Substitutions in a nanobody directed at a Vogesella DUF2218 protein

The site on this target, a DUF2218 domain-containing protein from Vogesella, poses a problem of mixed chemistry. Its largely helical surface sets nonpolar and aromatic side chains among charged and polar ones, so a binder has to cover the greasy parts without stranding polar groups away from water. The binder here is a nanobody of 126 residues with three binding loops, CDR1, CDR2 and CDR3. All structures and binding effects described here are computed predictions, and none has been measured.

Target sequence: MIHYHALVATPHAGTYLFKLCKHFARKVPVEFDAQRGQVCFPYGNCVLESDAAGLRLRSSGESLAQVQQVMAVLDSHLALITRQAPLQIVWQPD

Starting nanobody, the first lead: EVQLVESGGGVVQPGGSLRLSCAASGFTLRFYAMYWYRQAAGIERELIASILASGGILYVDSVKGRFTISRDNSENTMYLQMNSLRAEDTGLYYCARLDVDRPGGSPNDQNGLLYWGQGTLVTVSS

Residues are numbered sequentially along each chain, without an antibody numbering scheme.

Q: The nanobody's Arg30, in CDR1, grazes target Arg83 and Pro86. Its Pro103, in CDR3, rests against target Phe24, Lys27 and Phe41 and has a backbone hydrogen bond with Tyr43. What follows from changing arginine 30 to tryptophan and proline 103 to threonine together?

A: The candidate comes out far behind in the prediction, and the starting design remains the current lead. The model finds no reliable placement for it, so there are no new contacts to read. Added bulk at 30 or a looser loop at 103 could be responsible, but this pair cannot separate them.

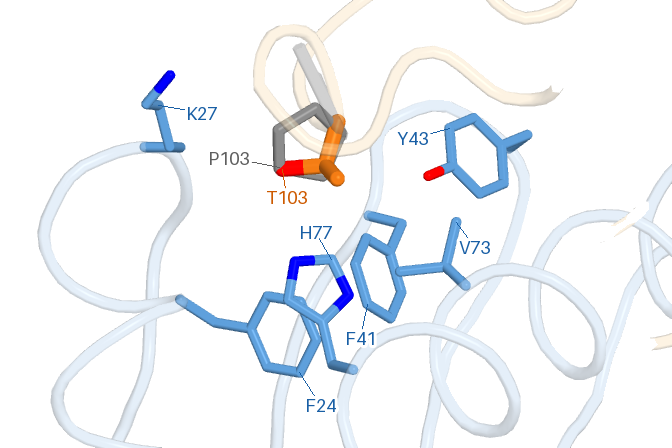
Proline 103 (gray) to threonine (orange), with target residues in blue, including Phe24, Lys27, Phe41 and Tyr43. In every panel, a dashed line is a polar contact in that particular model; the description keeps to bonds found in a majority of the models.

Q: Leu58, in the nanobody's CDR2, lies against target Leu64 and Gln68. How does leucine 58 to phenylalanine fare?

A: It is expected to help, and the candidate becomes the current lead. Phe58 touches target Tyr4, Gln68 and Met71. Elsewhere, nanobody Asp101 gains a backbone hydrogen bond with target Lys27, while nanobody Ser50 loses its hydrogen bond to target Gln68. The broad ring probably fills this patch better, since tyrosine and methionine are both good partners for an aromatic group.

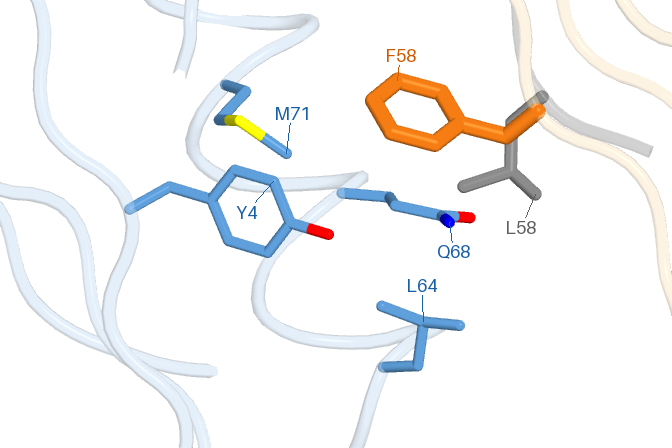
Leucine 58 to phenylalanine, beside target Tyr4, Leu64, Gln68 and Met71.

Q: Ser54, in CDR2, hydrogen bonds to target Asp75 through both backbone and side chain, and touches Ile89. What is the effect of serine 54 to aspartate?

A: By the model, this candidate is far less likely to bind, and it is set aside. No dependable complex emerges. The likely cause is that a hydroxyl donating a hydrogen bond to Asp75 gives way to a negative charge that repels it.

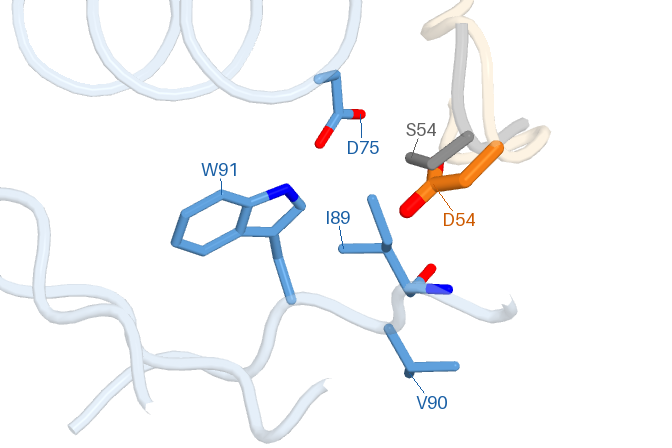
Serine 54 to aspartate, laid onto the earlier design's pose, with target Asp75, Ile89, Val90 and Trp91.

Q: Tyr32, in CDR1, leans on target Leu80. Where does tyrosine 32 to threonine rank?

A: It scores far below the current lead, so Tyr32 stays. The model cannot settle on a bound arrangement. A short, branched side chain may fail to reach Leu80 or to support the loop as the ring does, though the lost contact alone hardly explains so large a drop.

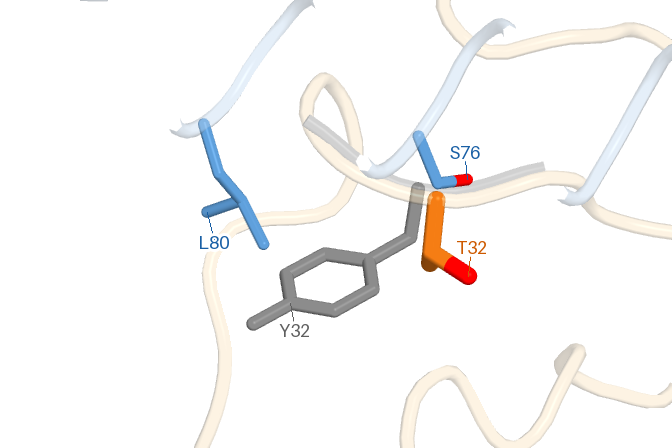
Tyrosine 32 to threonine, near target Ser76 and Leu80.

Q: Nanobody Arg30 makes only glancing contact with target Arg83 and Pro86. What does arginine 30 to isoleucine do?

A: The prediction is about level, and the lead is unchanged. Ile30 has no lasting contact with the target. The backbone hydrogen bond from nanobody Phe31 to target Ser76 drops out, as does the contact of nanobody Pro107 with target Tyr43, at no evident cost. The arginine's charge seems to matter little at this edge.

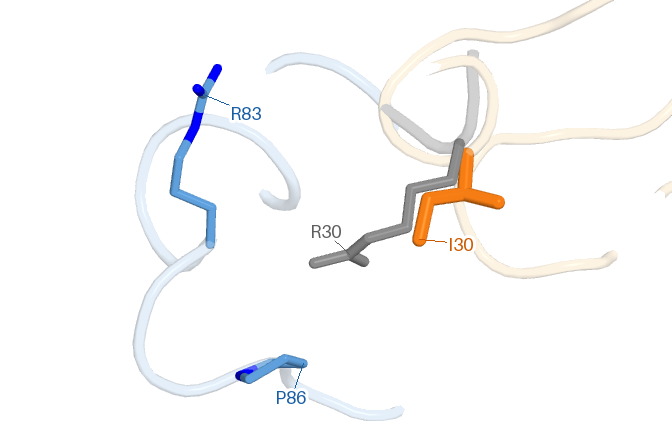
Arginine 30 to isoleucine, with target Arg83 and Pro86.

Q: Ala33, in CDR1, touches target Ala72 and has a backbone hydrogen bond with Ser76. Nanobody Pro103 still meets target Phe24, Lys27, Phe41 and Tyr43. What comes of alanine 33 to tyrosine combined with proline 103 to tryptophan?

A: The pair is expected to hurt badly, and neither substitution is kept. The candidate has no trustworthy docked structure. Both changes put large rings where compact residues already meet the target, so crowding is plausible, but the blame cannot be assigned to either one.

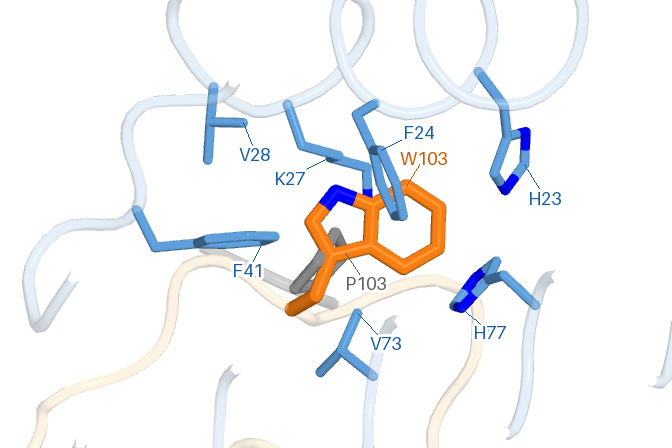
Proline 103 to tryptophan, among target residues including Phe24, Lys27, Phe41 and His77.

Q: Ala53, in CDR2, sits against target Asp75. How does the model judge alanine 53 to valine?

A: It places the candidate far behind, and Ala53 is retained. Val53 touches target Asp75 and Ser76, and nanobody Phe58 picks up target Leu64. However, nanobody Leu52 loses target Met71 and Asp75, and nanobody Ser54 loses its backbone hydrogen bond with Asp75. The extra methyl groups appear to pry this stretch of CDR2 off the helix.

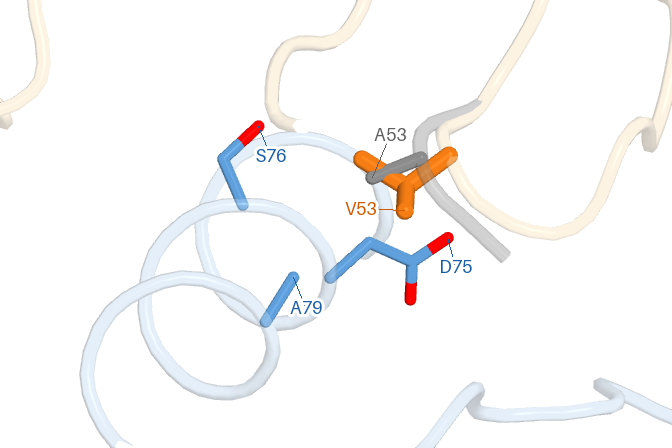
Alanine 53 to valine, beside target Asp75, Ser76 and Ala79.

Q: Gly56, in CDR2, has no persistent target contact, and Gly105, in CDR3, brushes target Pro42 and Tyr43. What happens with glycine 56 to threonine plus glycine 105 to tyrosine?

A: This candidate comes out ahead in the prediction, and both substitutions join Phe58 in the current lead. Thr56 lightly touches target Asp75 and Trp91, while Tyr105 only skims Pro42 and Tyr43. Such faint contacts do not explain the gain. Replacing glycines may reduce the flexibility lost on binding, but neither change can be credited alone.

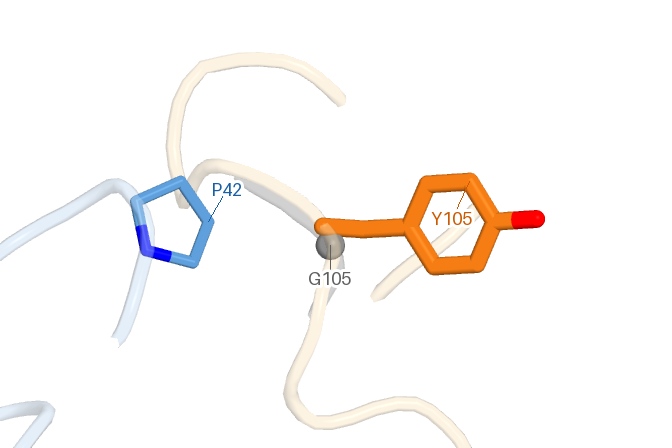
Glycine 105 to tyrosine, next to target Pro42.

Q: With nanobody Tyr105 just reaching target Pro42 and Tyr43, what is the result of tyrosine 105 to valine?

A: The two designs score about the same, and Tyr105 carries forward. Valine makes the same faint contacts, which suggests that an aromatic ring is not required here.

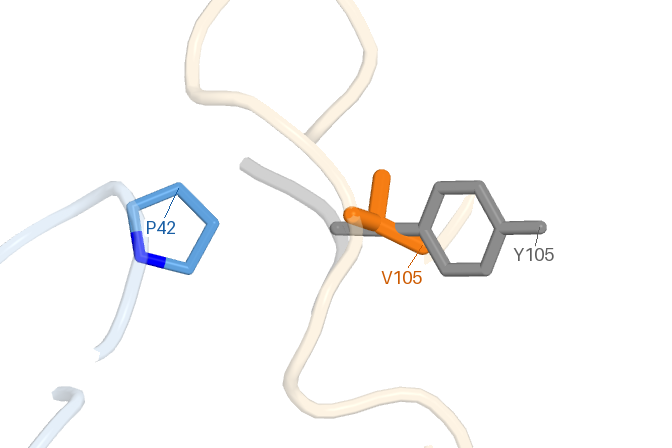
Tyrosine 105 to valine, next to target Pro42.

Q: In the current lead, Phe58 contacts target Gln68 and Met71. How does phenylalanine 58 to leucine compare?

A: The reversal is expected to hurt, so Phe58 remains. Leucine holds on to Gln68 but loses Met71. This agrees with the earlier comparison at 58 and supports the inference that the ring's reach toward the methionine is useful.

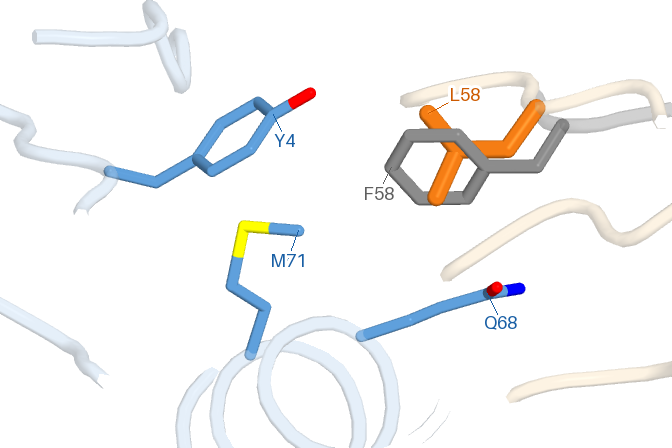
Phenylalanine 58 to leucine, with target Tyr4, Gln68 and Met71.

Q: Leu113, in CDR3, has a marginal contact with target Gln69. What does leucine 113 to alanine change?

A: Predicted binding hardly moves, and the lead keeps Leu113. Ala113 makes no regular target contact, while nanobody Val100 gains one with target Leu80. The leucine probably contributes little to the interface.

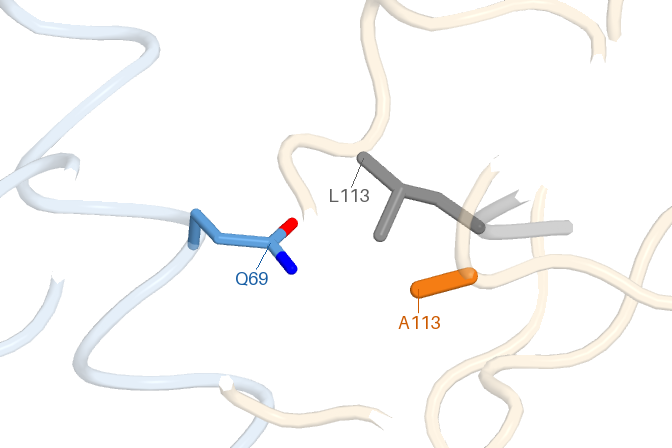
Leucine 113 to alanine, near target Gln69.

Q: Nanobody Pro103 nestles against target Phe24, Lys27 and Phe41, with its backbone hydrogen bond to Tyr43. How does proline 103 to threonine fare alone?

A: It comes out roughly even, and the lead retains proline. Thr103 gives up those contacts and touches target Val73, while nanobody Tyr105 gains target Lys27, so the loop seems able to compensate. This casts suspicion on Trp30, or on the combination, in the first candidate, although the lead has changed since then.

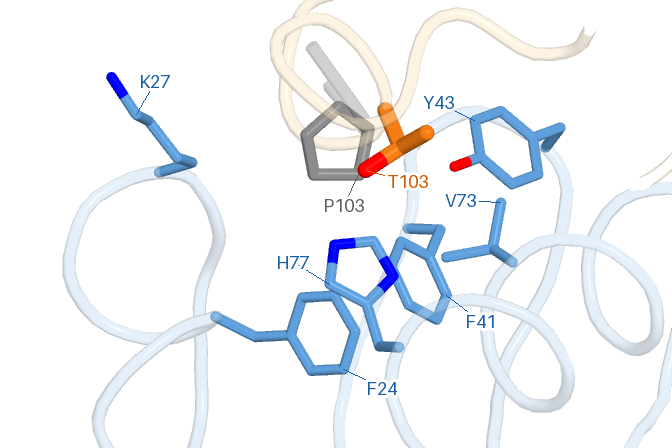
Proline 103 to threonine, with target Phe24, Lys27, Phe41, Tyr43, Val73 and His77.

Q: Pro107, in CDR3, rests on target Tyr43 and Gln69. What is predicted for proline 107 to valine?

A: The candidate is more likely to bind, by the model, and becomes the current lead. Val107 keeps the Gln69 contact and adds a backbone hydrogen bond to it, and nanobody Tyr105 also gains one with Gln69. Nanobody Ser106 now meets target Tyr43, and nanobody Phe58 regains target Tyr4. Proline lacks a backbone NH and restricts the chain, so valine may both supply a donor and let the loop settle around the glutamine.

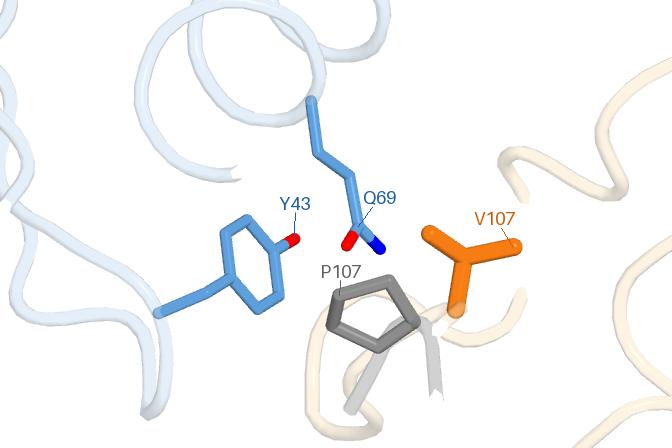
Proline 107 to valine, beside target Tyr43 and Gln69.

Q: Asp101, in CDR3, has a backbone hydrogen bond with target Lys27. Where does aspartate 101 to glutamine land?

A: It scores level with the current lead and is not adopted. Gln101 preserves the bond, as is reasonable for a backbone interaction, and the negative charge appears dispensable.

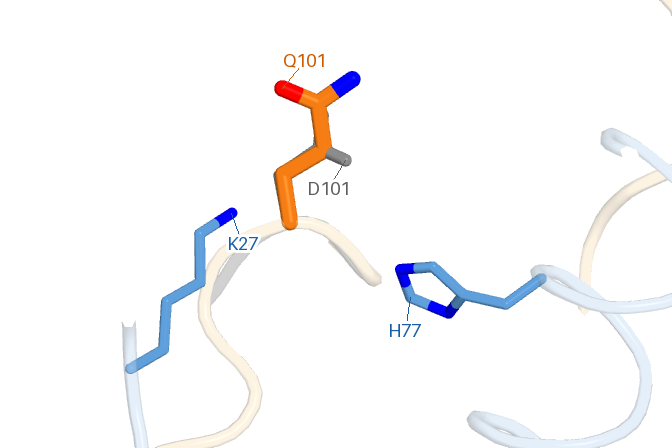
Aspartate 101 to glutamine, with target Lys27 and His77.

Q: Nanobody Arg30 still lies at the fringe of target Arg83 and Pro86. What about arginine 30 to threonine?

A: The model sees little difference, and Arg30 stays. Like isoleucine, threonine forms no sustained target contact, again suggesting that the interface does not rely on this side chain.

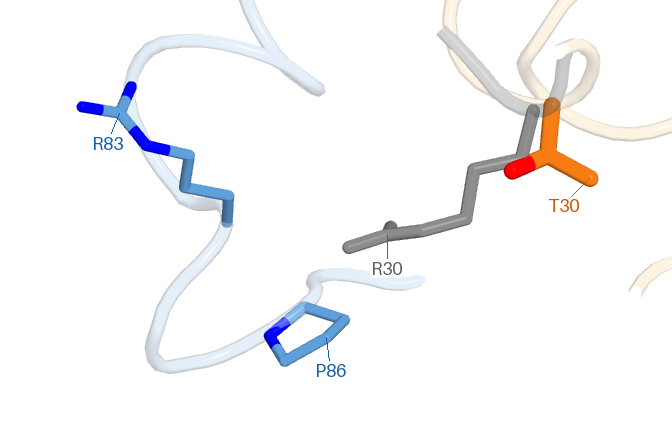
Arginine 30 to threonine, near target Arg83 and Pro86.

Q: Phe31, in CDR1, covers target Ala79, Leu80 and Arg83 and has a backbone hydrogen bond with Ser76. What follows from phenylalanine 31 to aspartate?

A: The candidate falls far behind in the prediction, leaving the lead as it is. Asp31 forms a salt bridge with Arg83 and still touches Leu80, but loses Ala79 and the Ser76 bond. Contacts also shift elsewhere, with gains at nanobody Tyr32, Ala33 and Leu52 and losses at Phe58, Val100 and Ser106. The salt bridge probably cannot repay the loss of the ring and the cost of placing a charge against leucine.

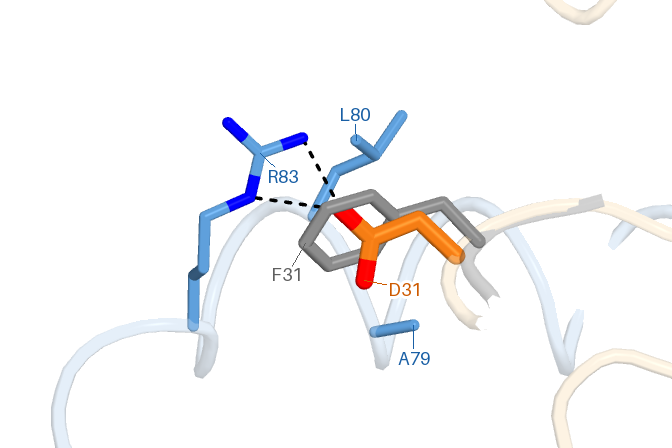
Phenylalanine 31 to aspartate, beside target Ala79, Leu80 and Arg83.

The best design in the series carries leucine 58 to phenylalanine, glycine 56 to threonine, glycine 105 to tyrosine and proline 107 to valine. It scores far above the start, and its interface is predicted with confidence.

Final sequence: EVQLVESGGGVVQPGGSLRLSCAASGFTLRFYAMYWYRQAAGIERELIASILASGTIFYVDSVKGRFTISRDNSENTMYLQMNSLRAEDTGLYYCARLDVDRPGYSVNDQNGLLYWGQGTLVTVSS

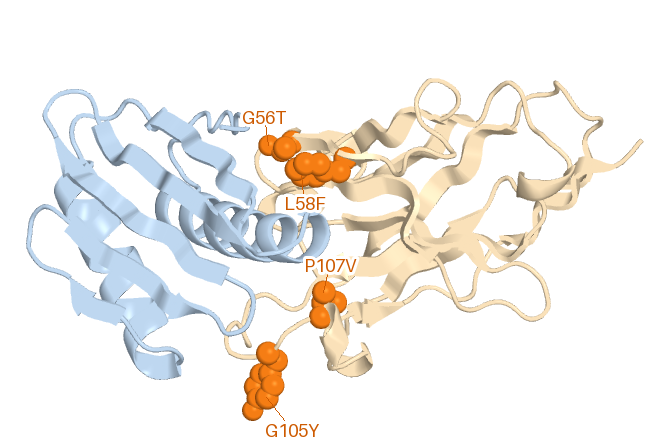
The whole final complex, with the target pale blue, the nanobody pale orange and the side chains that differ from the start as orange spheres.

Against this target, the predictions favor aromatic side chains at nanobody positions 31, 32 and 58. Phe31 covers target Ala79, Leu80 and Arg83, Tyr32 may support it, and Phe58 spans target Tyr4, Leu64, Gln68 and Met71. Facing target Asp75, they favor a small Ala53 and a hydrogen-bonding Ser54, with neighboring Leu52 against target Met71 and Ala72. In CDR3 they favor valine over proline at 107, in a loop whose backbone bonds reach target Lys27, Tyr43, Gln69 and His77. Replacing the glycines at 56 and 105 is favored as a pair.

Nanobody positions 30, 101, 103 and 113 tolerate the single substitutions tried, and 105 accepts valine in place of tyrosine. The predictions weigh against a negative charge at 31 or 54, extra bulk at 53, smaller side chains at 32 or 58, large rings at 33 and 103 together, and tryptophan at 30 paired with threonine at 103.